How does a small antibody domain hold a surface where oily and charged groups lie side by side? That is the problem posed by our target, a DUF3617 family protein from Methyloceanibacter. Its strands carry hydrophobic side chains, while the adjoining loops carry charges that are costly to bury without a partner.

The target sequence, possibly one domain of the protein, is: MRHLLFGAALCTALLSAAPLHAAIDAVPSRKPGYWEITTVAPVSGMTKIKVCIGEDDDIVRPEGGDCTEPKLTPLNEGVIVDVVCTTKEGKQTISTTFTGDFDTRYHAILKTTFDPPLGAISHMGVNIDGKYLGPDCP

Our starting binder is a nanobody: QVKLEESGGGLVQAGGSLRLSCAASGRTDSLNTMGWFRQTPGKERELVAAIRTKDGTTHYADSVKGRFTISRDNAKSTVYLQMNSLKPEDTAVYYCAAAPLYLIFLYWGPGTQVTVSS

Predicted structure:
């Protein structure tokens, strides 16, 4: 009588307390504070910067170009953000896959494609790693 | 792509001034941020100053605040770095950089040497 009801109730209650990860339906926003950002690109190699990120973070939004609004594709543990920019020389597609959490450490793979190609280059990929250093900026 | 070309580097005595220029060409109409980095041998590149193309919001390294000013020519895809009260510690190769996304710098110039003598 009493023993079967305990197991089901306890399992249900624990699941409601664990926010595994909501689907990302907006452009990621980094926790305000001091971040180390590492980029690795084929031509320029590895670059590390330390930056202070404010409350109005805008990590992926392209500006000033003839570009589309960001298109979001949710993943189980991340989001793909797509932007298409049009210039006199053709079309550039920028697709960024974000993973991780934006409070401690995130990873991004930025892929840009050119149609038509720019000389011999039709694709370029960049690996980006963001690491939270703390709330205080020097 | 985006092509960046620096100019204005050189030799200057401590306390002096230099103005660096960076001309951007190519697909510049989708750039979010332009900026200046510097590097001394054996060290990582350091962000010196950045300017957002949309609204002109600026960002400076603490070591240069009050001495350096970044600005942008609205009619040209050109940014400037006015460097005042120069110190020997400012000696470095200065690189112009451009970010299609906020502070994600993908495009780099070849660099210009700034040397500040005692």

Every structure and binding effect here is computed, and none is measured. Numbering runs sequentially along each chain, without an antibody scheme.

Initially, the binder's Asn32, Arg52 and Lys54 gather around target Glu63, with Arg52 forming a salt bridge. From the framework, Gln1 rests on target Leu118 and Trp108 on target Ser44. A script chooses mutations in the binder, and we compare each candidate with the incumbent, the best design so far.

## Candidate 1: position 102

We change tyrosine 102 to aspartate in CDR3, and predicted affinity increases. The tyrosine only grazes target Arg30, Ile53 and Ile59. The aspartate forms a salt bridge with Arg30, which probably outweighs having target Asp57 nearby. Binder Leu101 also gains packing against target Arg61 and Pro62. This becomes the incumbent.

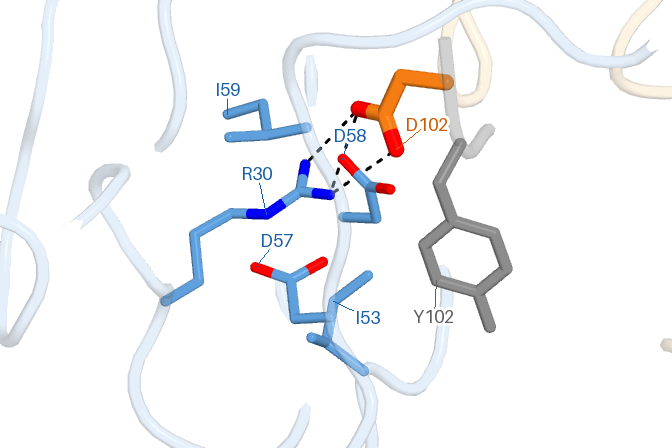
Tyrosine 102 to aspartate near target Arg30 and Asp57, with the old side chain gray, the new one orange and target residues blue. Dashes in these pictures mark polar contacts in a single prediction; the text goes by what most predictions agree on, which may be fewer bonds.

## Candidate 2: positions 29 and 107

With aspartate 29 to glutamate in CDR1 and tyrosine 107 to arginine in CDR3, predicted affinity decreases. In the incumbent, Asp29 lies against target Thr87, close to the like charge of Glu89, and Tyr107 brushes target Leu118. The candidate cannot be placed reliably, so we have no new contacts to explain the loss.

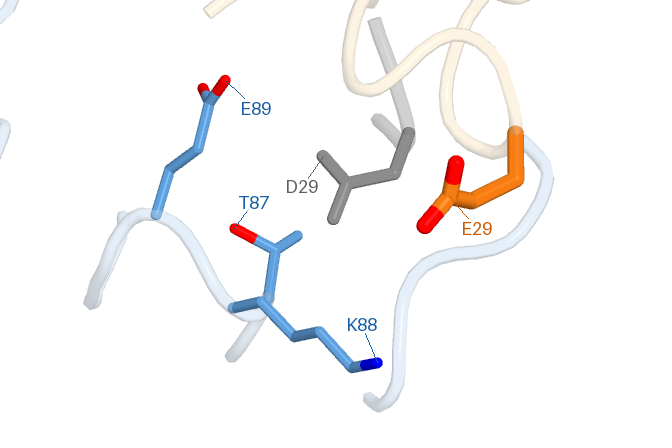
Aspartate 29 to glutamate beside target Thr87, Lys88 and Glu89.

## Candidate 3: positions 27, 29, 32 and 104

Here we combine arginine 27 to lysine, aspartate 29 to arginine, asparagine 32 to serine and isoleucine 104 to valine. Predicted affinity decreases sharply. All four original residues touch the target: Arg27 at Glu89 and Leu118, Asp29 at Thr87, Asn32 at Glu63, and Ile104 at Ile128. Shortening several of them may cost packing, but the new pose is uncertain.

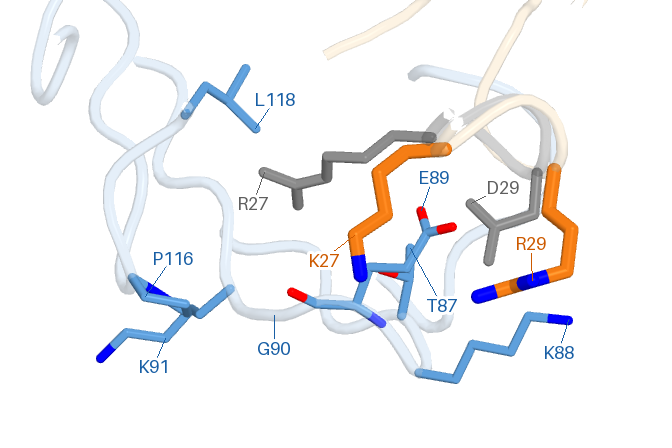
Arginine 27 to lysine and aspartate 29 to arginine, overlaid on the earlier pose near target Thr87, Glu89 and Leu118.

## Candidate 4: position 26

Mutating glycine 26 to tryptophan in CDR1 leaves predicted affinity essentially unchanged. The ring packs against target Glu89, which glycine hardly reaches, but binder Arg27 loses its own packing there. We seem to be trading one contact for another, and the incumbent stays.

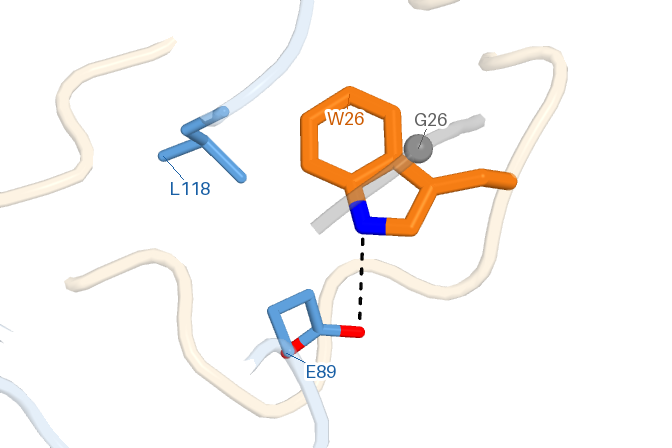
Glycine 26 to tryptophan with target Glu89 and Leu118.

## Candidate 5: position 101

When we change leucine 101 to tyrosine in CDR3, predicted affinity decreases. Leucine nestles against target Val60, Arg61, Pro62 and Leu110, whereas tyrosine packs on Ile94 instead. Binder Lys65 also loses its hydrogen bond to the backbone of target Pro138, and binder Leu103 leaves target Val51. In this setting, the ring apparently fits less well.

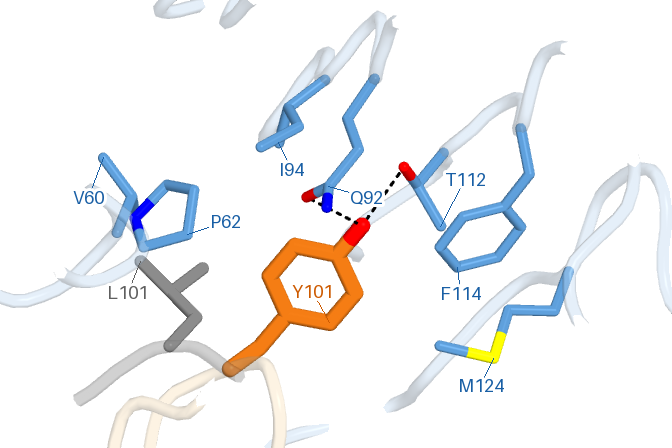
Leucine 101 to tyrosine among target Val60, Pro62 and Ile94.

## Candidate 6: positions 26, 27, 104 and 106

Next come glycine 26 to asparagine, arginine 27 to lysine, isoleucine 104 to glycine and leucine 106 to glutamate. The decrease in predicted affinity is large. Ile104 ordinarily covers target Ile128, and Leu106 covers target Met124. Removing one hydrophobic side chain and charging the other is a plausible cause, although without a dependable pose we cannot exclude the CDR1 mutations beside target Glu89.

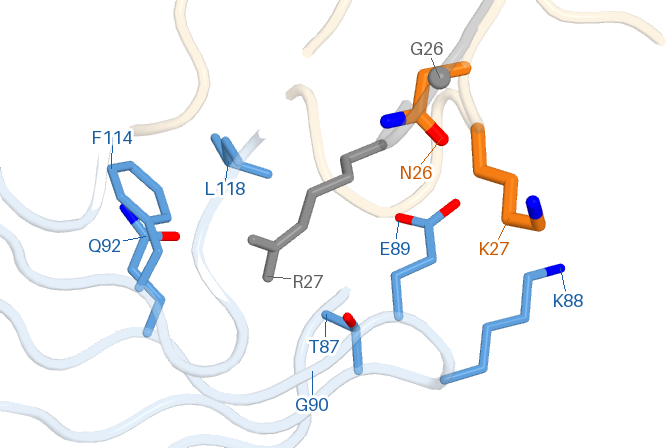
Arginine 27 to lysine and glycine 26 to asparagine, overlaid on the earlier pose near target Glu89 and Leu118.

## Candidate 7: positions 32 and 104

Pairing asparagine 32 to arginine with isoleucine 104 to aspartate decreases predicted affinity. Asn32 packs on target Glu63, where arginine might seem a natural partner, but aspartate would be a poor substitute for Ile104 against target Ile128. No clear binding mode emerges, and the two effects remain entangled.

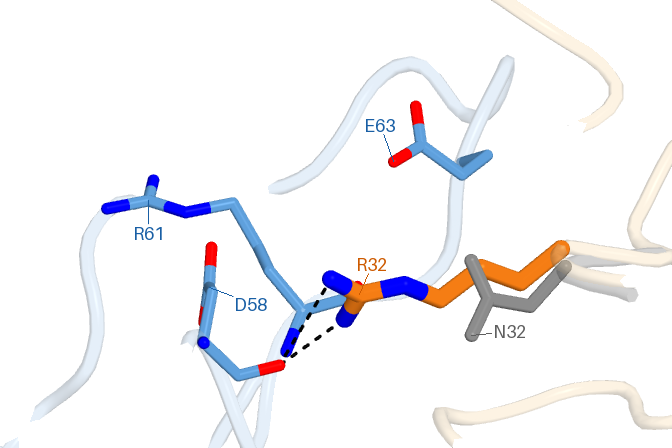
Asparagine 32 to arginine near target Asp58, Arg61 and Glu63.

## Candidate 8: position 101

We try leucine 101 to phenylalanine, and predicted affinity decreases. The ring keeps target Pro62 and reaches Ile94, but gives up Val60, Arg61 and Leu110. Binder Lys65 again loses its bond to target Pro138. Since phenylalanine has no hydroxyl, ring shape may be the difficulty for both aromatics in this incumbent.

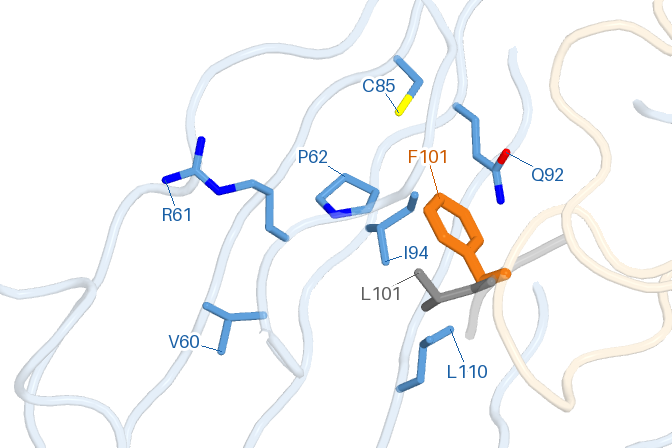
Leucine 101 to phenylalanine among target Val60, Pro62, Ile94 and Leu110.

## Candidate 9: positions 30, 31, 54 and 107

This candidate carries serine 30 to glutamine, leucine 31 to valine, lysine 54 to serine and tyrosine 107 to serine. Predicted affinity decreases steeply. Of the original residues, only Lys54 in CDR2 packs firmly, against target Glu63, while the others touch lightly. That makes the lysine a suspect, but an unresolved pose and simultaneous mutations prevent a verdict.

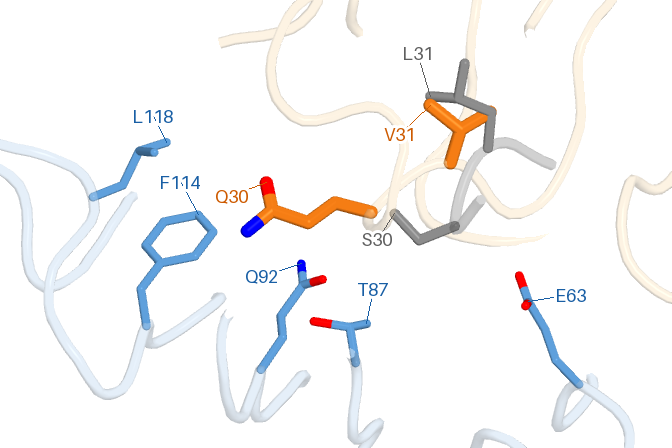
Serine 30 to glutamine and leucine 31 to valine near target Glu63, Thr87 and Gln92.

## Candidate 10: positions 27 and 105

For arginine 27 to glutamate with phenylalanine 105 to tyrosine, we see predicted affinity decrease. Arg27 lies against target Glu89 and Leu118, and Phe105 against target Ile49. Glutamate could repel Glu89, and a hydroxyl may be unwelcome beside Ile49. Both ideas are conjecture, because the modelled placement is unreliable.

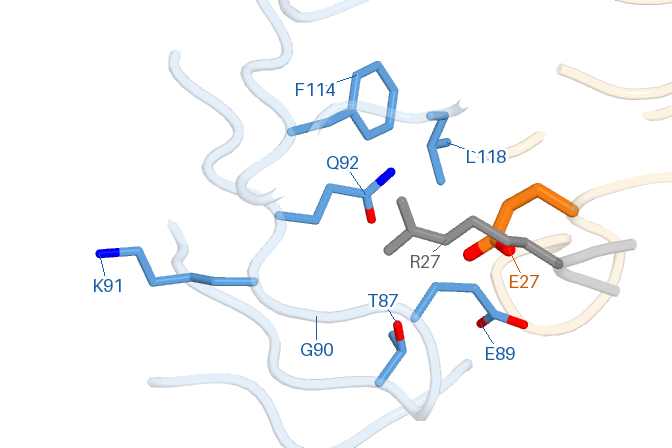
Arginine 27 to glutamate near target Glu89 and Leu118.

## Candidate 11: position 100

Changing proline 100 to phenylalanine in CDR3 increases predicted affinity. Proline scarcely meets target Pro62, whereas phenylalanine packs against target Gln92, and binder Leu101 gains contact with target Ile59. The ring probably fills unused space, though removing proline may also let the loop adjust. Phe100 joins Asp102 in the incumbent.

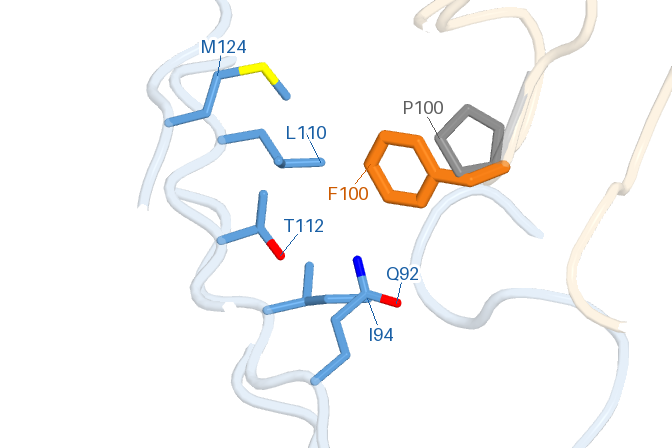
Proline 100 to phenylalanine near target Gln92, Ile94 and Leu110.

## Candidate 12: position 54

With lysine 54 to leucine alone, predicted affinity decreases dramatically. Lysine packs along target Glu63, but leucine only skims Glu63 and Gly64, and binder Leu101 loses target Ile59. A slender, positively charged side chain presumably suits this acidic loop better than a branched hydrocarbon.

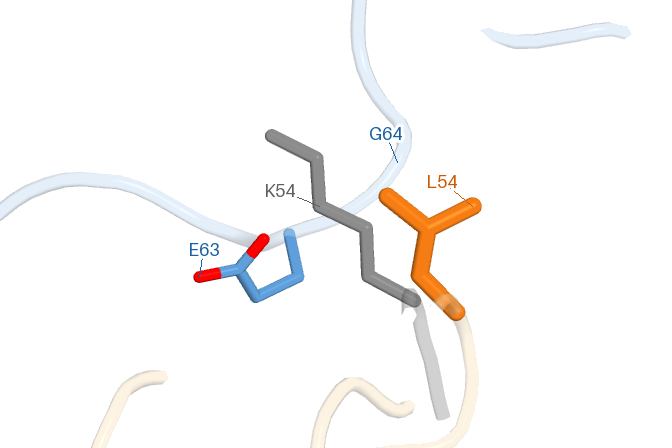
Lysine 54 to leucine beside target Glu63 and Gly64, with the old binder overlaid on the new pose.

## Candidate 13: positions 29, 101, 103 and 107

We combine aspartate 29 to serine, leucine 101 to tyrosine, leucine 103 to valine and tyrosine 107 to tryptophan. Predicted affinity decreases by a wide margin. Ser29 gains hydrogen bonds to target Glu89, and Tyr101 gains one to target Thr96. However, Val103 loses the leucine's packing on target Val51, Trp107 loosens the contact with target Leu118, and binder Phe105 leaves target Ile49. The lost packing may outweigh the new bonds.

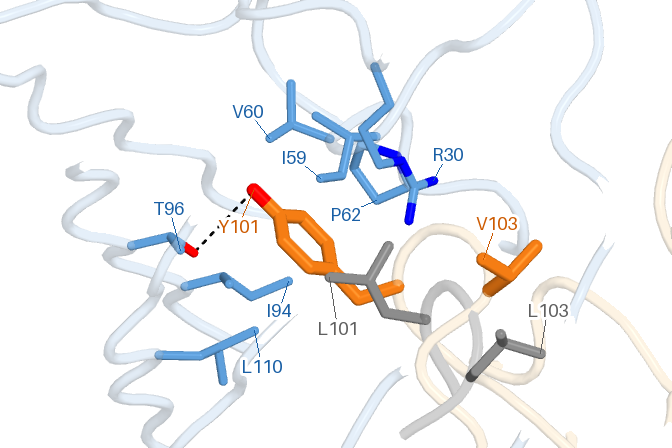
Leucine 101 to tyrosine and leucine 103 to valine near target Arg30, Ile94 and Thr96.

## Candidate 14: positions 29, 30, 55 and 101

Now we combine aspartate 29 to serine, serine 30 to phenylalanine, aspartate 55 to arginine and leucine 101 to tyrosine. Predicted affinity increases, and all four carry forward.

Ser29 replaces light contacts with hydrogen bonds to target Thr87, Glu89 and the Gly65 backbone. Phe30 spreads across target Thr87, Gly90, Lys91 and Gln92, which the serine does not cover. Arg55 engages target Glu63, where aspartate has no lasting contact. Tyr101 bonds to the backbone of target Ile59 while packing on Val60, Pro62, Ile94 and Leu110.

Removing two negative charges near acidic loops makes chemical sense, but no mutation earns the credit alone. Ser29 and Tyr101 also appear in the previous candidate, so their company evidently matters.

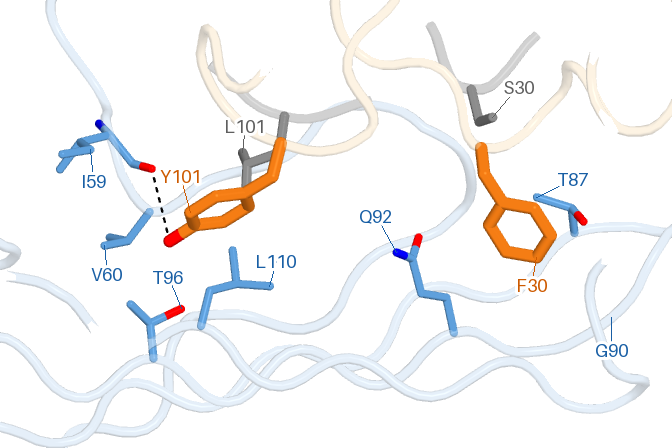
Leucine 101 to tyrosine and serine 30 to phenylalanine with target Ile59, Thr87, Gln92 and Leu110.

## Candidate 15: position 54

Mutating lysine 54 to arginine decreases predicted affinity. In the incumbent, lysine packs on target Glu63 and hydrogen-bonds to the backbones of Glu63 and Gly65. Arginine keeps the charge, yet makes only glancing contact with target Gly64, Gly65 and Asp66. Together with the leucine result, this suggests that shape matters here and charge alone is insufficient.

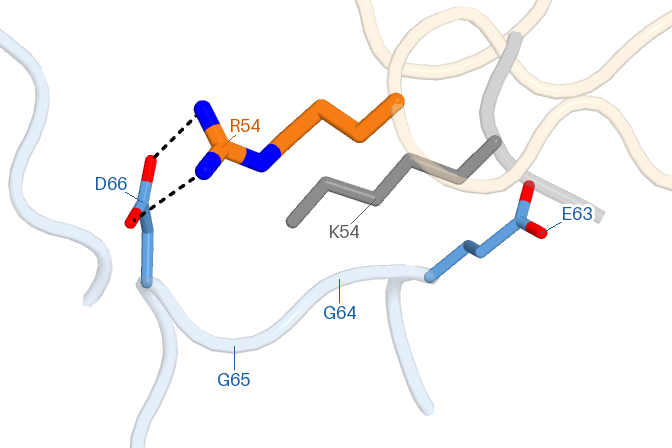
Lysine 54 to arginine along target Glu63, Gly64, Gly65 and Asp66.

## Candidate 16: positions 57 and 102

Under threonine 57 to serine in CDR2 and aspartate 102 to phenylalanine, predicted affinity decreases. Neither residue at binder position 57 holds onto the target. Phe102 gives up the salt bridge to target Arg30 and the packing on Ile59, while other contacts rearrange. The missing bridge is the likelier cause, consistent with our first candidate.

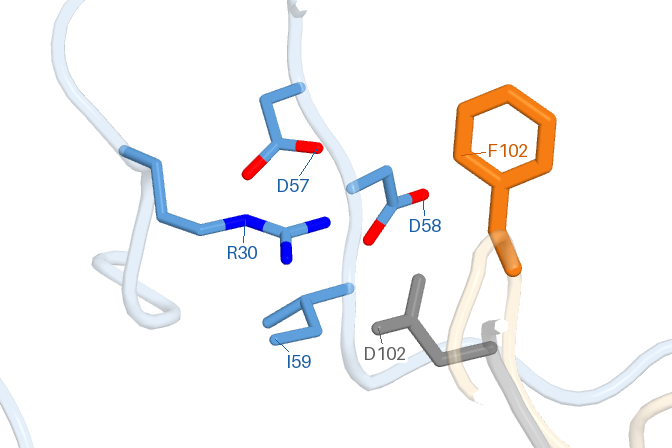
Aspartate 102 to phenylalanine near target Arg30, Asp58 and Ile59.

## Candidate 17: position 31

We shorten leucine 31 to valine in CDR1, and predicted affinity decreases. Both side chains merely brush target Gly64, so direct contact explains little. Elsewhere, binder Arg27, His59 and Leu103 lose packing on target Glu89, Val51 and Ile49, respectively, which suggests an indirect effect on how the binder sits.

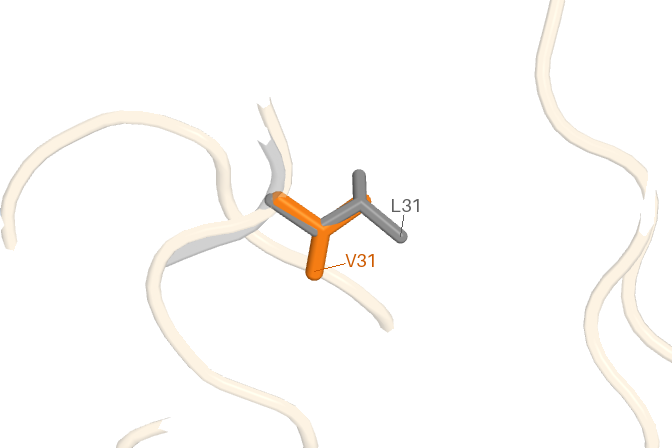
Leucine 31 to valine, with no target residue close enough to draw.

## Candidate 18: positions 31 and 53

With leucine 31 to isoleucine in CDR1 and threonine 53 to tryptophan in CDR2, predicted affinity increases greatly. Ile31 only brushes target Gly64, as leucine does, and Trp53 has no persistent target contact. Binder Ser29 gains packing on target Glu89, and Leu106 moves from target Met124 to Val126. These small shifts do not explain so large a gain. The pair may support the loops from within, but we cannot separate their contributions. Both mutations are kept.

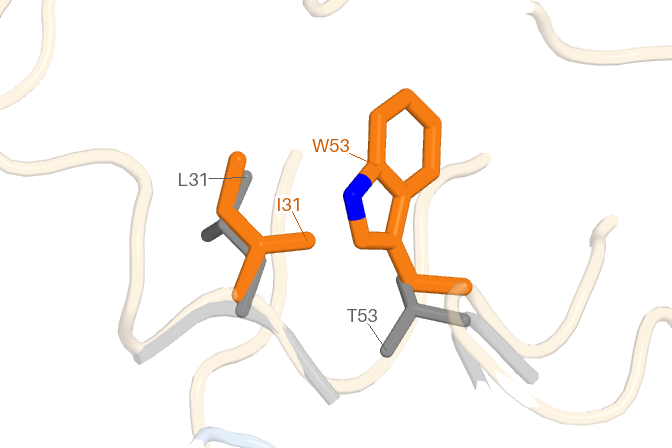
Leucine 31 to isoleucine and threonine 53 to tryptophan, with no target residue close enough to draw.

## What this target wants

That candidate is our best overall, with a confidently modelled interface and predicted affinity far above the start. It carries Ser29, Phe30, Ile31, Trp53, Arg55, Phe100, Tyr101 and Asp102.

Its sequence is: QVKLEESGGGLVQAGGSLRLSCAASGRTSFINTMGWFRQTPGKERELVAAIRWKRGTTHYADSVKGRFTISRDNAKSTVYLQMNSLKPEDTAVYYCAAAFYDLIFLYWGPGTQVTVSS

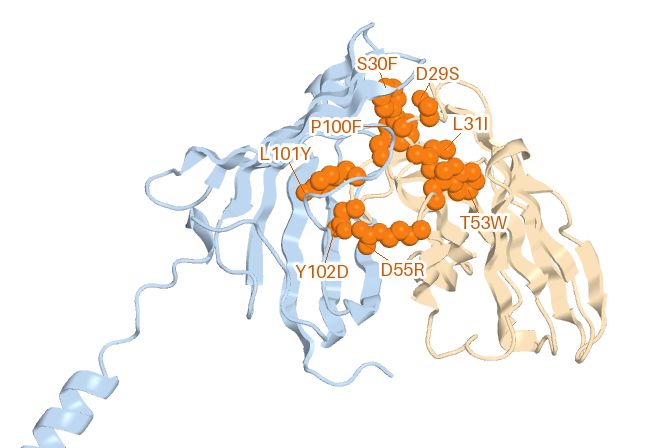
The final complex, with the target pale blue, the binder pale orange and side chains that differ from the start as orange spheres.

The predictions favor a largely hydrophobic CDR3 lying on the target's strands. Phe100 covers target Gln92 and Phe114, and Tyr101 covers Ile59, Ile94 and Leu110. Leu103 meets target Ile49 and Val51, Ile104 meets Thr39 and Ile128, and Leu106 meets Val126. Within that loop, position 102 favors an acid facing target Arg30.

At the acidic loops, the predictions favor positive and polar partners. Binder Arg52 and Arg55 form salt bridges with target Asp58, Arg55 also pairs with Glu63, and position 54 prefers lysine. Binder Arg27 and Ser29 engage target Glu89, with the ring of Phe30 packed alongside. Ile31 and Trp53 are favored as a pair, for reasons the contacts leave open.

The same predictions argue against replacing Lys54, losing the acid at 102, or putting valine at 31. They also disfavor shrinking or charging the hydrophobic CDR3 residues at 103, 104 and 106, although that evidence comes from combined mutations. An aromatic at 101 is disfavored when introduced alone, and tyrosine there is supported only together with Ser29, Phe30 and Arg55.